# Fitting a minibinder to a Pseudomonas carrier domain

How can a binder cover exposed hydrophobic side chains while accommodating the hydroxyls, amides and carboxylates around them? That is the problem posed by this largely helical site on a carrier domain-containing protein from Pseudomonas.

Target sequence: MEDKVLRLIEEAMEADEGSLSRGQNLDWDSIAVLTFMSLADEHLGKTLAANRLNGCKTVDDVITLVTEQ

Starting 93-residue minibinder: SITVDQLADLLEAGKPSVFLNDLHDKFFAVKGDEPAQIAVLFAHLKVYRGAKAKAKASKNPDLKKGFRDLRKALIPLLPEEFAELEKQAKANN

All structures and outcomes here come from computation, not experiment. The binder meets the target through its helices 3 and 4. Mutations are always in the binder, and each variant is compared with the reference, the best design so far.

## Glutamate 86 to aspartate

Glu86, in helix 4, touches target Asn51 and hydrogen-bonds to target Asn54. What does shortening it do?

Result: The mutation is predicted to be deleterious. Asp86 makes no lasting contact, probably for lack of reach, and binder Ala89 and Lys90 lose target Asn51.

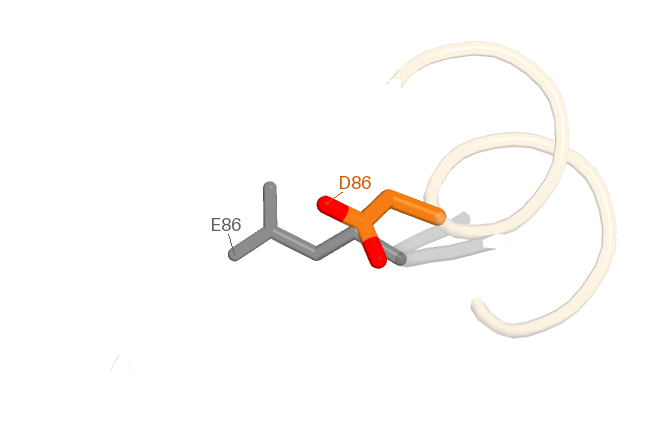
Glutamate 86 to aspartate, with the old binder overlaid on the new pose and no target residue near enough to draw (old side chains are gray, new ones orange, target residues blue). The close-ups each come from a single predicted structure, whose polar contacts are dashed; the text counts only contacts that most of the models share.

## Isoleucine 75 to lysine

Ile75, in helix 4, rests against target Ile31. How does a charged replacement fare?

Result: This better predicted binder becomes the reference. Lys75 keeps the Ile31 contact, presumably through its hydrocarbon stem, and binder Leu74 joins it. Fuller coverage of Ile31 may explain the gain.

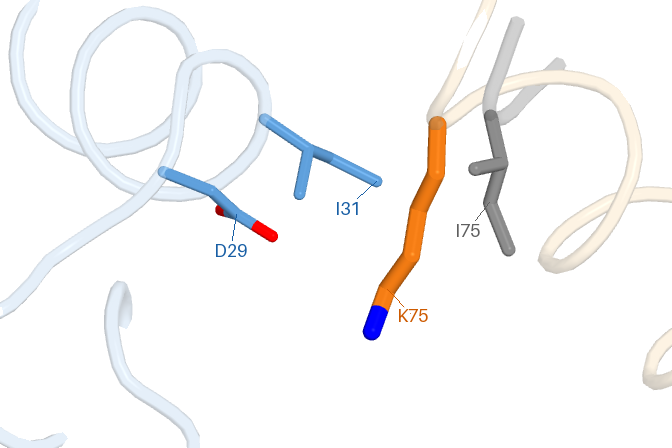
Isoleucine 75 to lysine, with target Asp29 and Ile31.

## Proline 79 to serine

Pro79, in helix 4, contacts target Ser30. What happens with a hydroxyl here?

Result: The modelled interface deteriorates. Ser79 hydrogen-bonds to Ser30, but contacts shift along helix 3, where binder Arg49 loses its hydrogen bond to target Ser38. The new bond apparently does not offset the rearrangement.

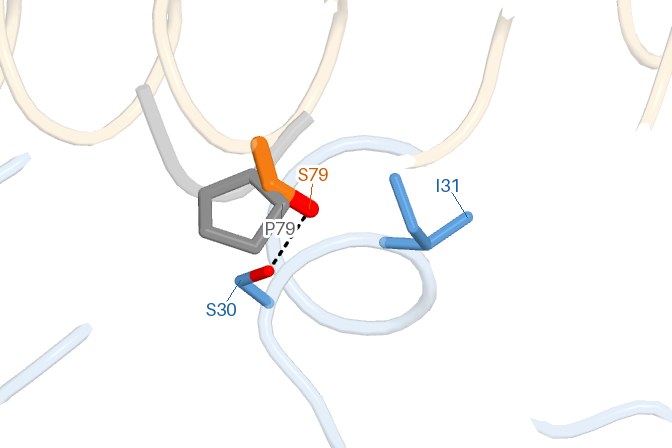
Proline 79 to serine, with target Ser30 and Ile31.

## Leucine 78 to phenylalanine

Leu78, in helix 4, lies against target Ile31 and Leu34. How does an aromatic ring compare?

Result: The variant is a far poorer predicted binder. Phe78 touches both residues, but outlying contacts with target Thr47, Asn51 and Asn54 are lost, suggesting that the ring disturbs the binder's seating.

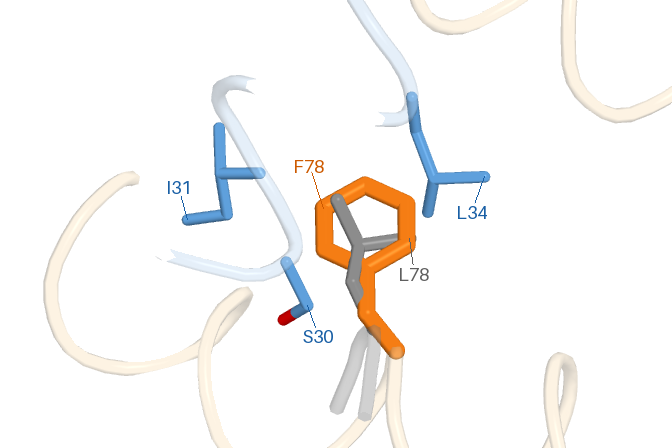
Leucine 78 to phenylalanine, with target Ser30, Ile31 and Leu34.

## Leucine 78 to tryptophan

What if tryptophan takes Leu78's place against target Ile31 and Leu34?

Result: The mutation is predicted to be strongly deleterious, and the binder cannot be placed reliably. Excess bulk is a plausible cause.

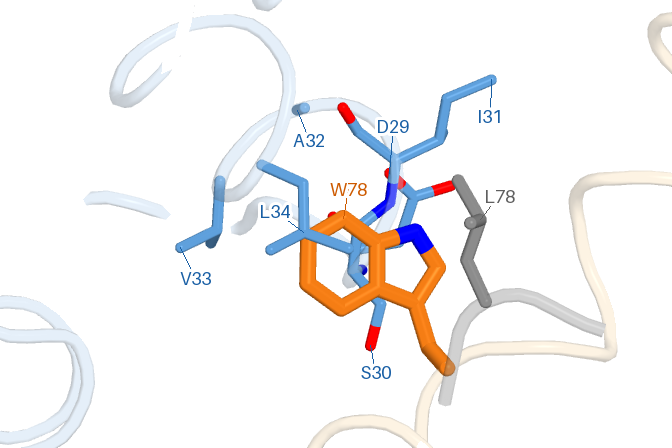
Leucine 78 to tryptophan, overlaid on the earlier pose, with target Asp29 through Leu34.

## Phenylalanine 42 to isoleucine, leucine 74 to arginine, lysine 75 to tyrosine

Phe42, in helix 3, spans target Met37, Ser38 and Asp41, while Leu74 and Lys75 touch target Ile31. What follows from replacing all three?

Result: This is a much poorer predicted binder, with no dependable binding arrangement. Two contact patches change together, so no single mutation can be blamed.

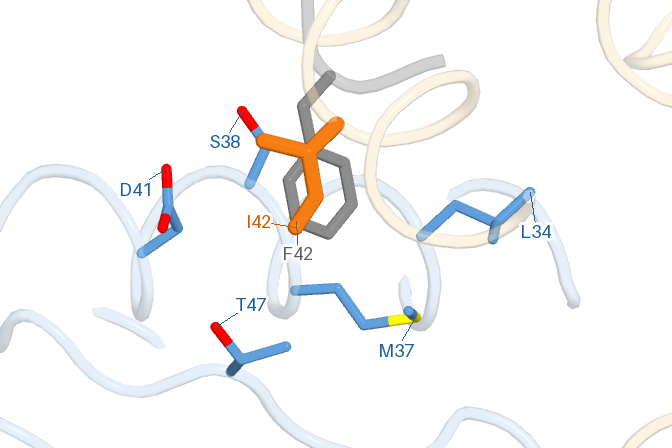
Phenylalanine 42 to isoleucine, with target Leu34, Met37, Ser38, Asp41 and Thr47.

## Leucine 45 to asparagine

Leu45, in helix 3, touches target Leu34 and Ser38. How does an amide of similar size behave?

Result: The modelled interface improves, giving a new reference. Asn45 retains Leu34 and hydrogen-bonds to target Thr35, which leucine's side chain cannot do. Binder Phe42 gains Leu34 and Lys75 forms a salt bridge with target Asp29. These gains seem to outweigh losses that include binder Arg71's salt bridge with target Glu14.

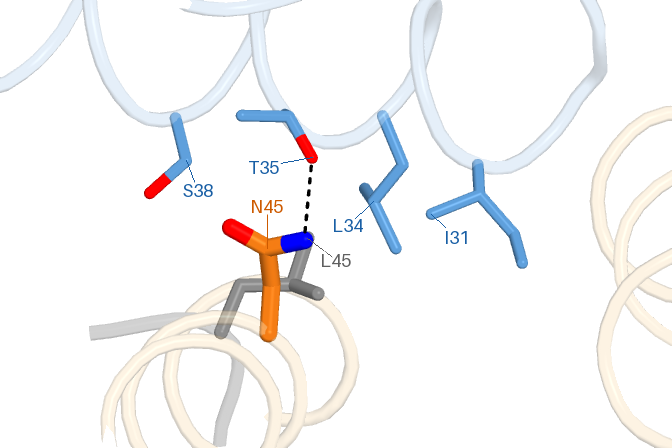
Leucine 45 to asparagine, with target Ile31, Leu34, Thr35 and Ser38.

## Lysine 52 to methionine

Lys52, in helix 3, forms a salt bridge with target Glu14. What does removing its charge do?

Result: The change is predicted to be neutral, and the reference stands. Met52 still touches Glu14, while binder Arg71 regains its salt bridge there, perhaps compensating.

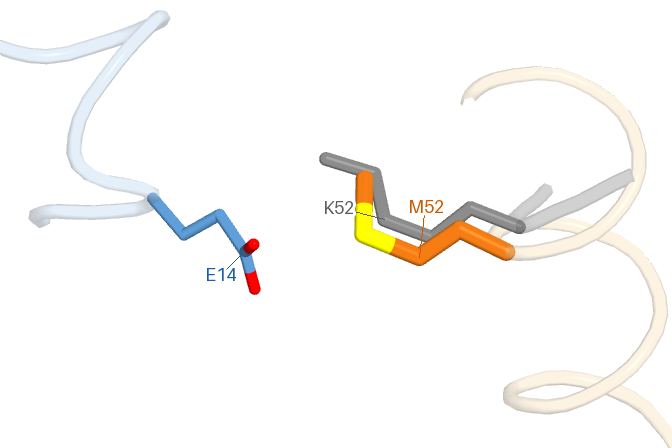
Lysine 52 to methionine, with target Glu14.

## Leucine 41 to phenylalanine, leucine 78 to methionine, glutamate 86 to histidine

Leu41, in helix 3, contacts target Leu34; Leu78 now covers target Ser30, Ile31 and Leu34; Glu86 grazes target Asn51. How does this combination fare?

Result: The modelled interface deteriorates sharply. Phe41 keeps Leu34, but Met78 retains only Ile31 and His86 has no stable partner. Binder Phe42 and Asn45 also lose Leu34. Uncovering that residue is a likely cost, though the mutations cannot be separated.

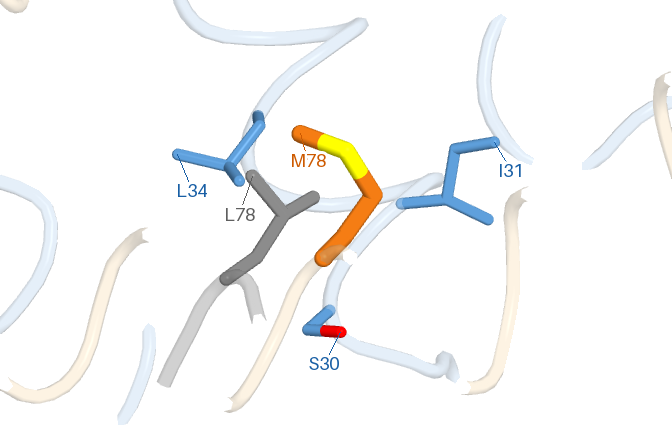
Leucine 78 to methionine, with target Ser30, Ile31 and Leu34.

## Phenylalanine 42 to glutamine

Phe42 now covers target Leu34, Met37, Ser38 and Asp41. What does glutamine make of this mixed surface?

Result: The variant is a poorer predicted binder. Gln42 keeps the two polar residues but loses both hydrophobic ones, which the ring probably shields better.

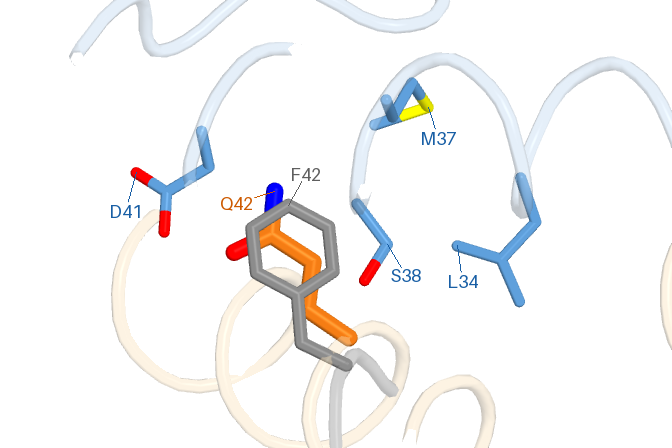
Phenylalanine 42 to glutamine, with target Leu34, Met37, Ser38 and Asp41.

## Glutamate 86 to aspartate, in a different background

In the current reference, Glu86 only brushes target Asn51. What does shortening it do here?

Result: This time the mutation is predicted to be neutral and is not kept. Asp86 hydrogen-bonds to Asn51. Glu86 no longer bonds to target Asn54 in this reference, so there is probably less to lose.

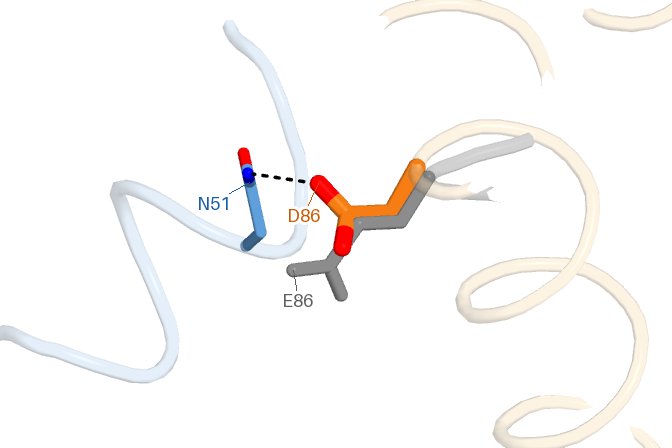
Glutamate 86 to aspartate, with target Asn51.

## Arginine 49 to threonine, proline 79 to glutamine, phenylalanine 82 to leucine

Arg49, in helix 3, bonds with target Ser38 and Glu42. In helix 4, Pro79 touches target Ser30, and Phe82 covers target Ser30, Val33, Leu34, Met37 and Ala50. What is the joint effect?

Result: The modelled interface is about as good, and the reference stays. Yet Thr49 has no persistent contact, Gln79 only skims Ser30, and Leu82 keeps just Ala50. The contacts do not explain this tolerance.

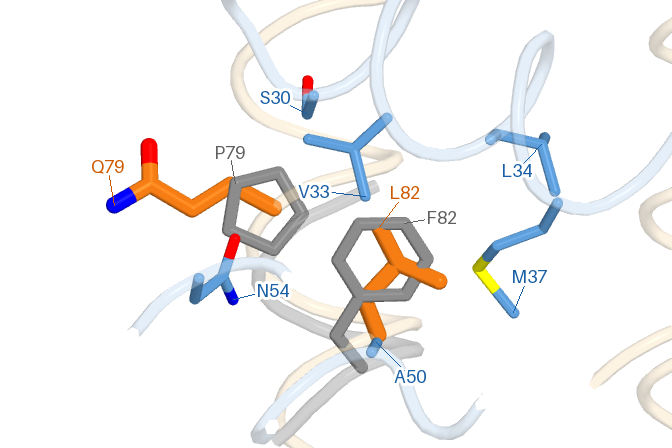
Phenylalanine 82 to leucine and proline 79 to glutamine, with target Ser30, Val33, Leu34, Met37, Ala50 and Asn54.

## Phenylalanine 42 to serine

Phe42 stretches across target Leu34, Met37, Ser38 and Asp41. How does a small polar residue compare?

Result: The mutation is predicted to be strongly deleterious. Ser42 reaches only Ser38. Losing size as well as hydrophobicity probably makes it costlier than glutamine.

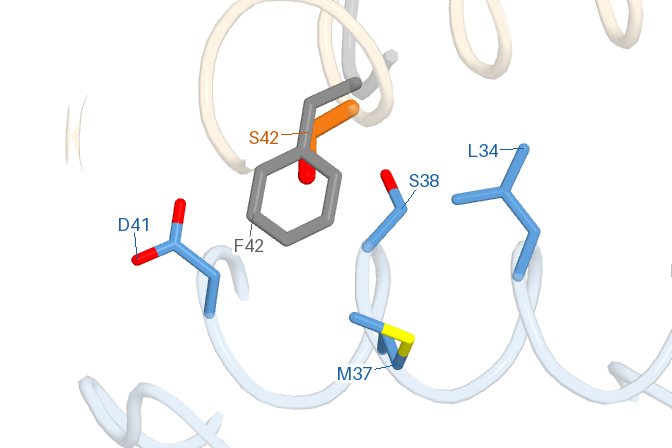
Phenylalanine 42 to serine, with target Leu34, Met37, Ser38 and Asp41.

## Histidine 24 to arginine

His24, in helix 2, has no regular contact with the target. What does a longer, positive side chain do?

Result: The change is predicted to be neutral and is not adopted. Arg24 finds no partner either, probably because it sits away from the interface.

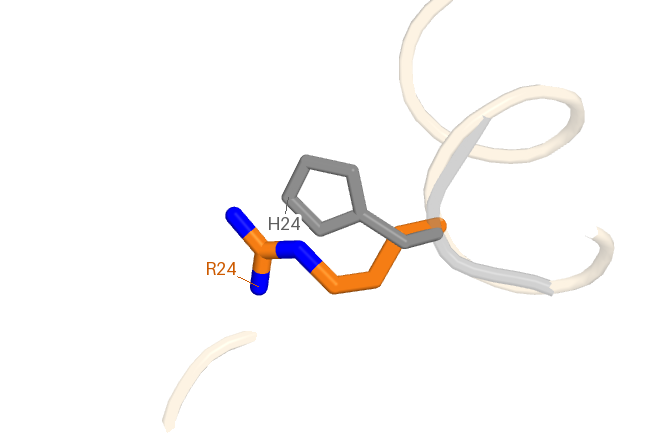
Histidine 24 to arginine, with no target residue near enough to draw.

## Leucine 78 to glutamine

Leu78 contacts target Ser30, Ile31 and Leu34. What happens with an amide in its place?

Result: The modelled interface deteriorates greatly. Gln78 keeps only Ser30, and binder Phe82 loses target Val33 and Ala50. Together with the aromatic variants, this suggests that both shape and hydrophobicity matter here.

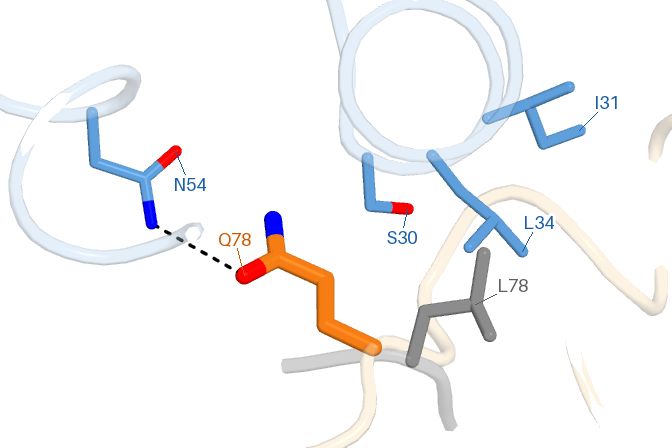
Leucine 78 to glutamine, with target Ser30, Ile31, Leu34 and Asn54.

## Lysine 52 to methionine, arginine 71 to lysine, proline 79 to isoleucine

Lys52 pairs with target Glu14; Arg71, in helix 4, grazes target Ile31; Pro79 touches target Ser30. How do these mutations combine?

Result: The combination is predicted to be beneficial and becomes the reference. Lys71 forms a salt bridge with Glu14, Met52 stays against that residue, and Ile79 lightly contacts Ser30. Binder Arg49 loses its hydrogen bond to target Ser38. Met52 alone is neutral, so the other mutations probably contribute, but neither is isolated.

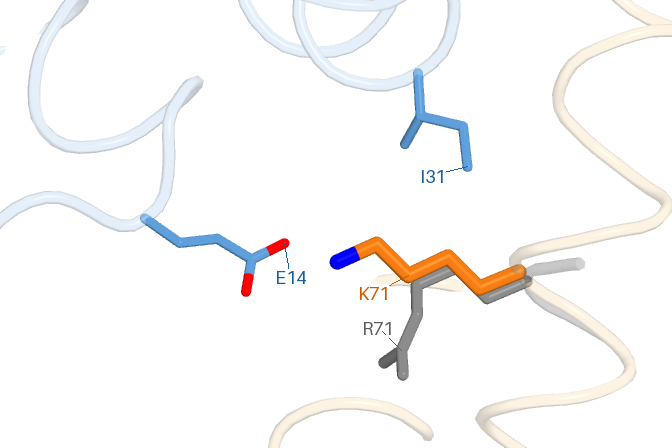
Arginine 71 to lysine, with target Glu14 and Ile31.

## Phenylalanine 42 to leucine, asparagine 45 to glutamine, phenylalanine 82 to glutamate

Phe42 and Phe82 both cover target Leu34 and Met37, among other residues, and Asn45 hydrogen-bonds to target Thr35. What does changing all three do?

Result: The variant is a far poorer predicted binder. Gln45 preserves the hydrogen bond, but Leu42 keeps only target Met37 and Ser38, and Glu82 trades the ring's contacts for a hydrogen bond to target Asn54. Lost hydrophobic coverage is the likely cause, though no mutation can be singled out.

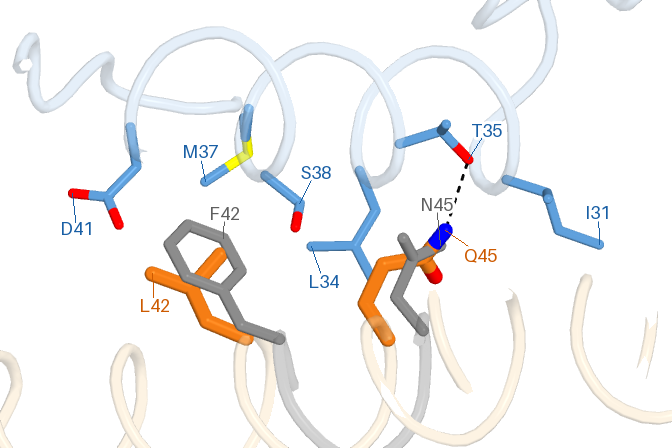
Asparagine 45 to glutamine and phenylalanine 42 to leucine, with target Ile31, Leu34, Thr35, Met37, Ser38 and Asp41.

## What this target wants

The best design carries Asn45, Met52, Lys71, Lys75 and Ile79. It is a far better predicted binder than the start, with a confidently modelled interface.

Final sequence: SITVDQLADLLEAGKPSVFLNDLHDKFFAVKGDEPAQIAVLFAHNKVYRGAMAKAKASKNPDLKKGFRDLKKALKPLLIEEFAELEKQAKANN

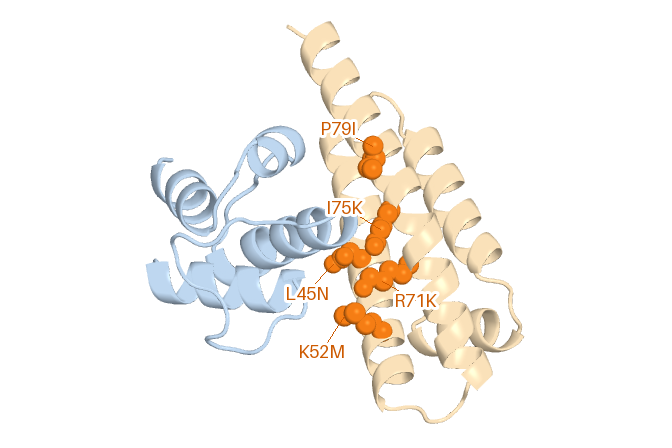
The final complex, target pale blue and binder pale orange, with side chains that differ from the start as orange spheres.

The predictions favor close hydrophobic coverage of target Ile31, Leu34 and Met37, above all by binder Leu78 and Phe42. Binder Leu41, Tyr48, Leu74 and Phe82 add to it, although leucine at 82 is tolerated in one combination.

They also favor polar groups with nearby partners: binder Asn45 for target Thr35, Lys75 lying against target Ile31 and pairing with Asp29, and positive charges from binder Lys56 and Lys71 near target Glu14.

The predictions argue against aromatic rings or glutamine at binder position 78, small or polar residues at 42, and serine at 79. A new hydrogen bond appears to be a poor trade when it disrupts the surrounding contacts.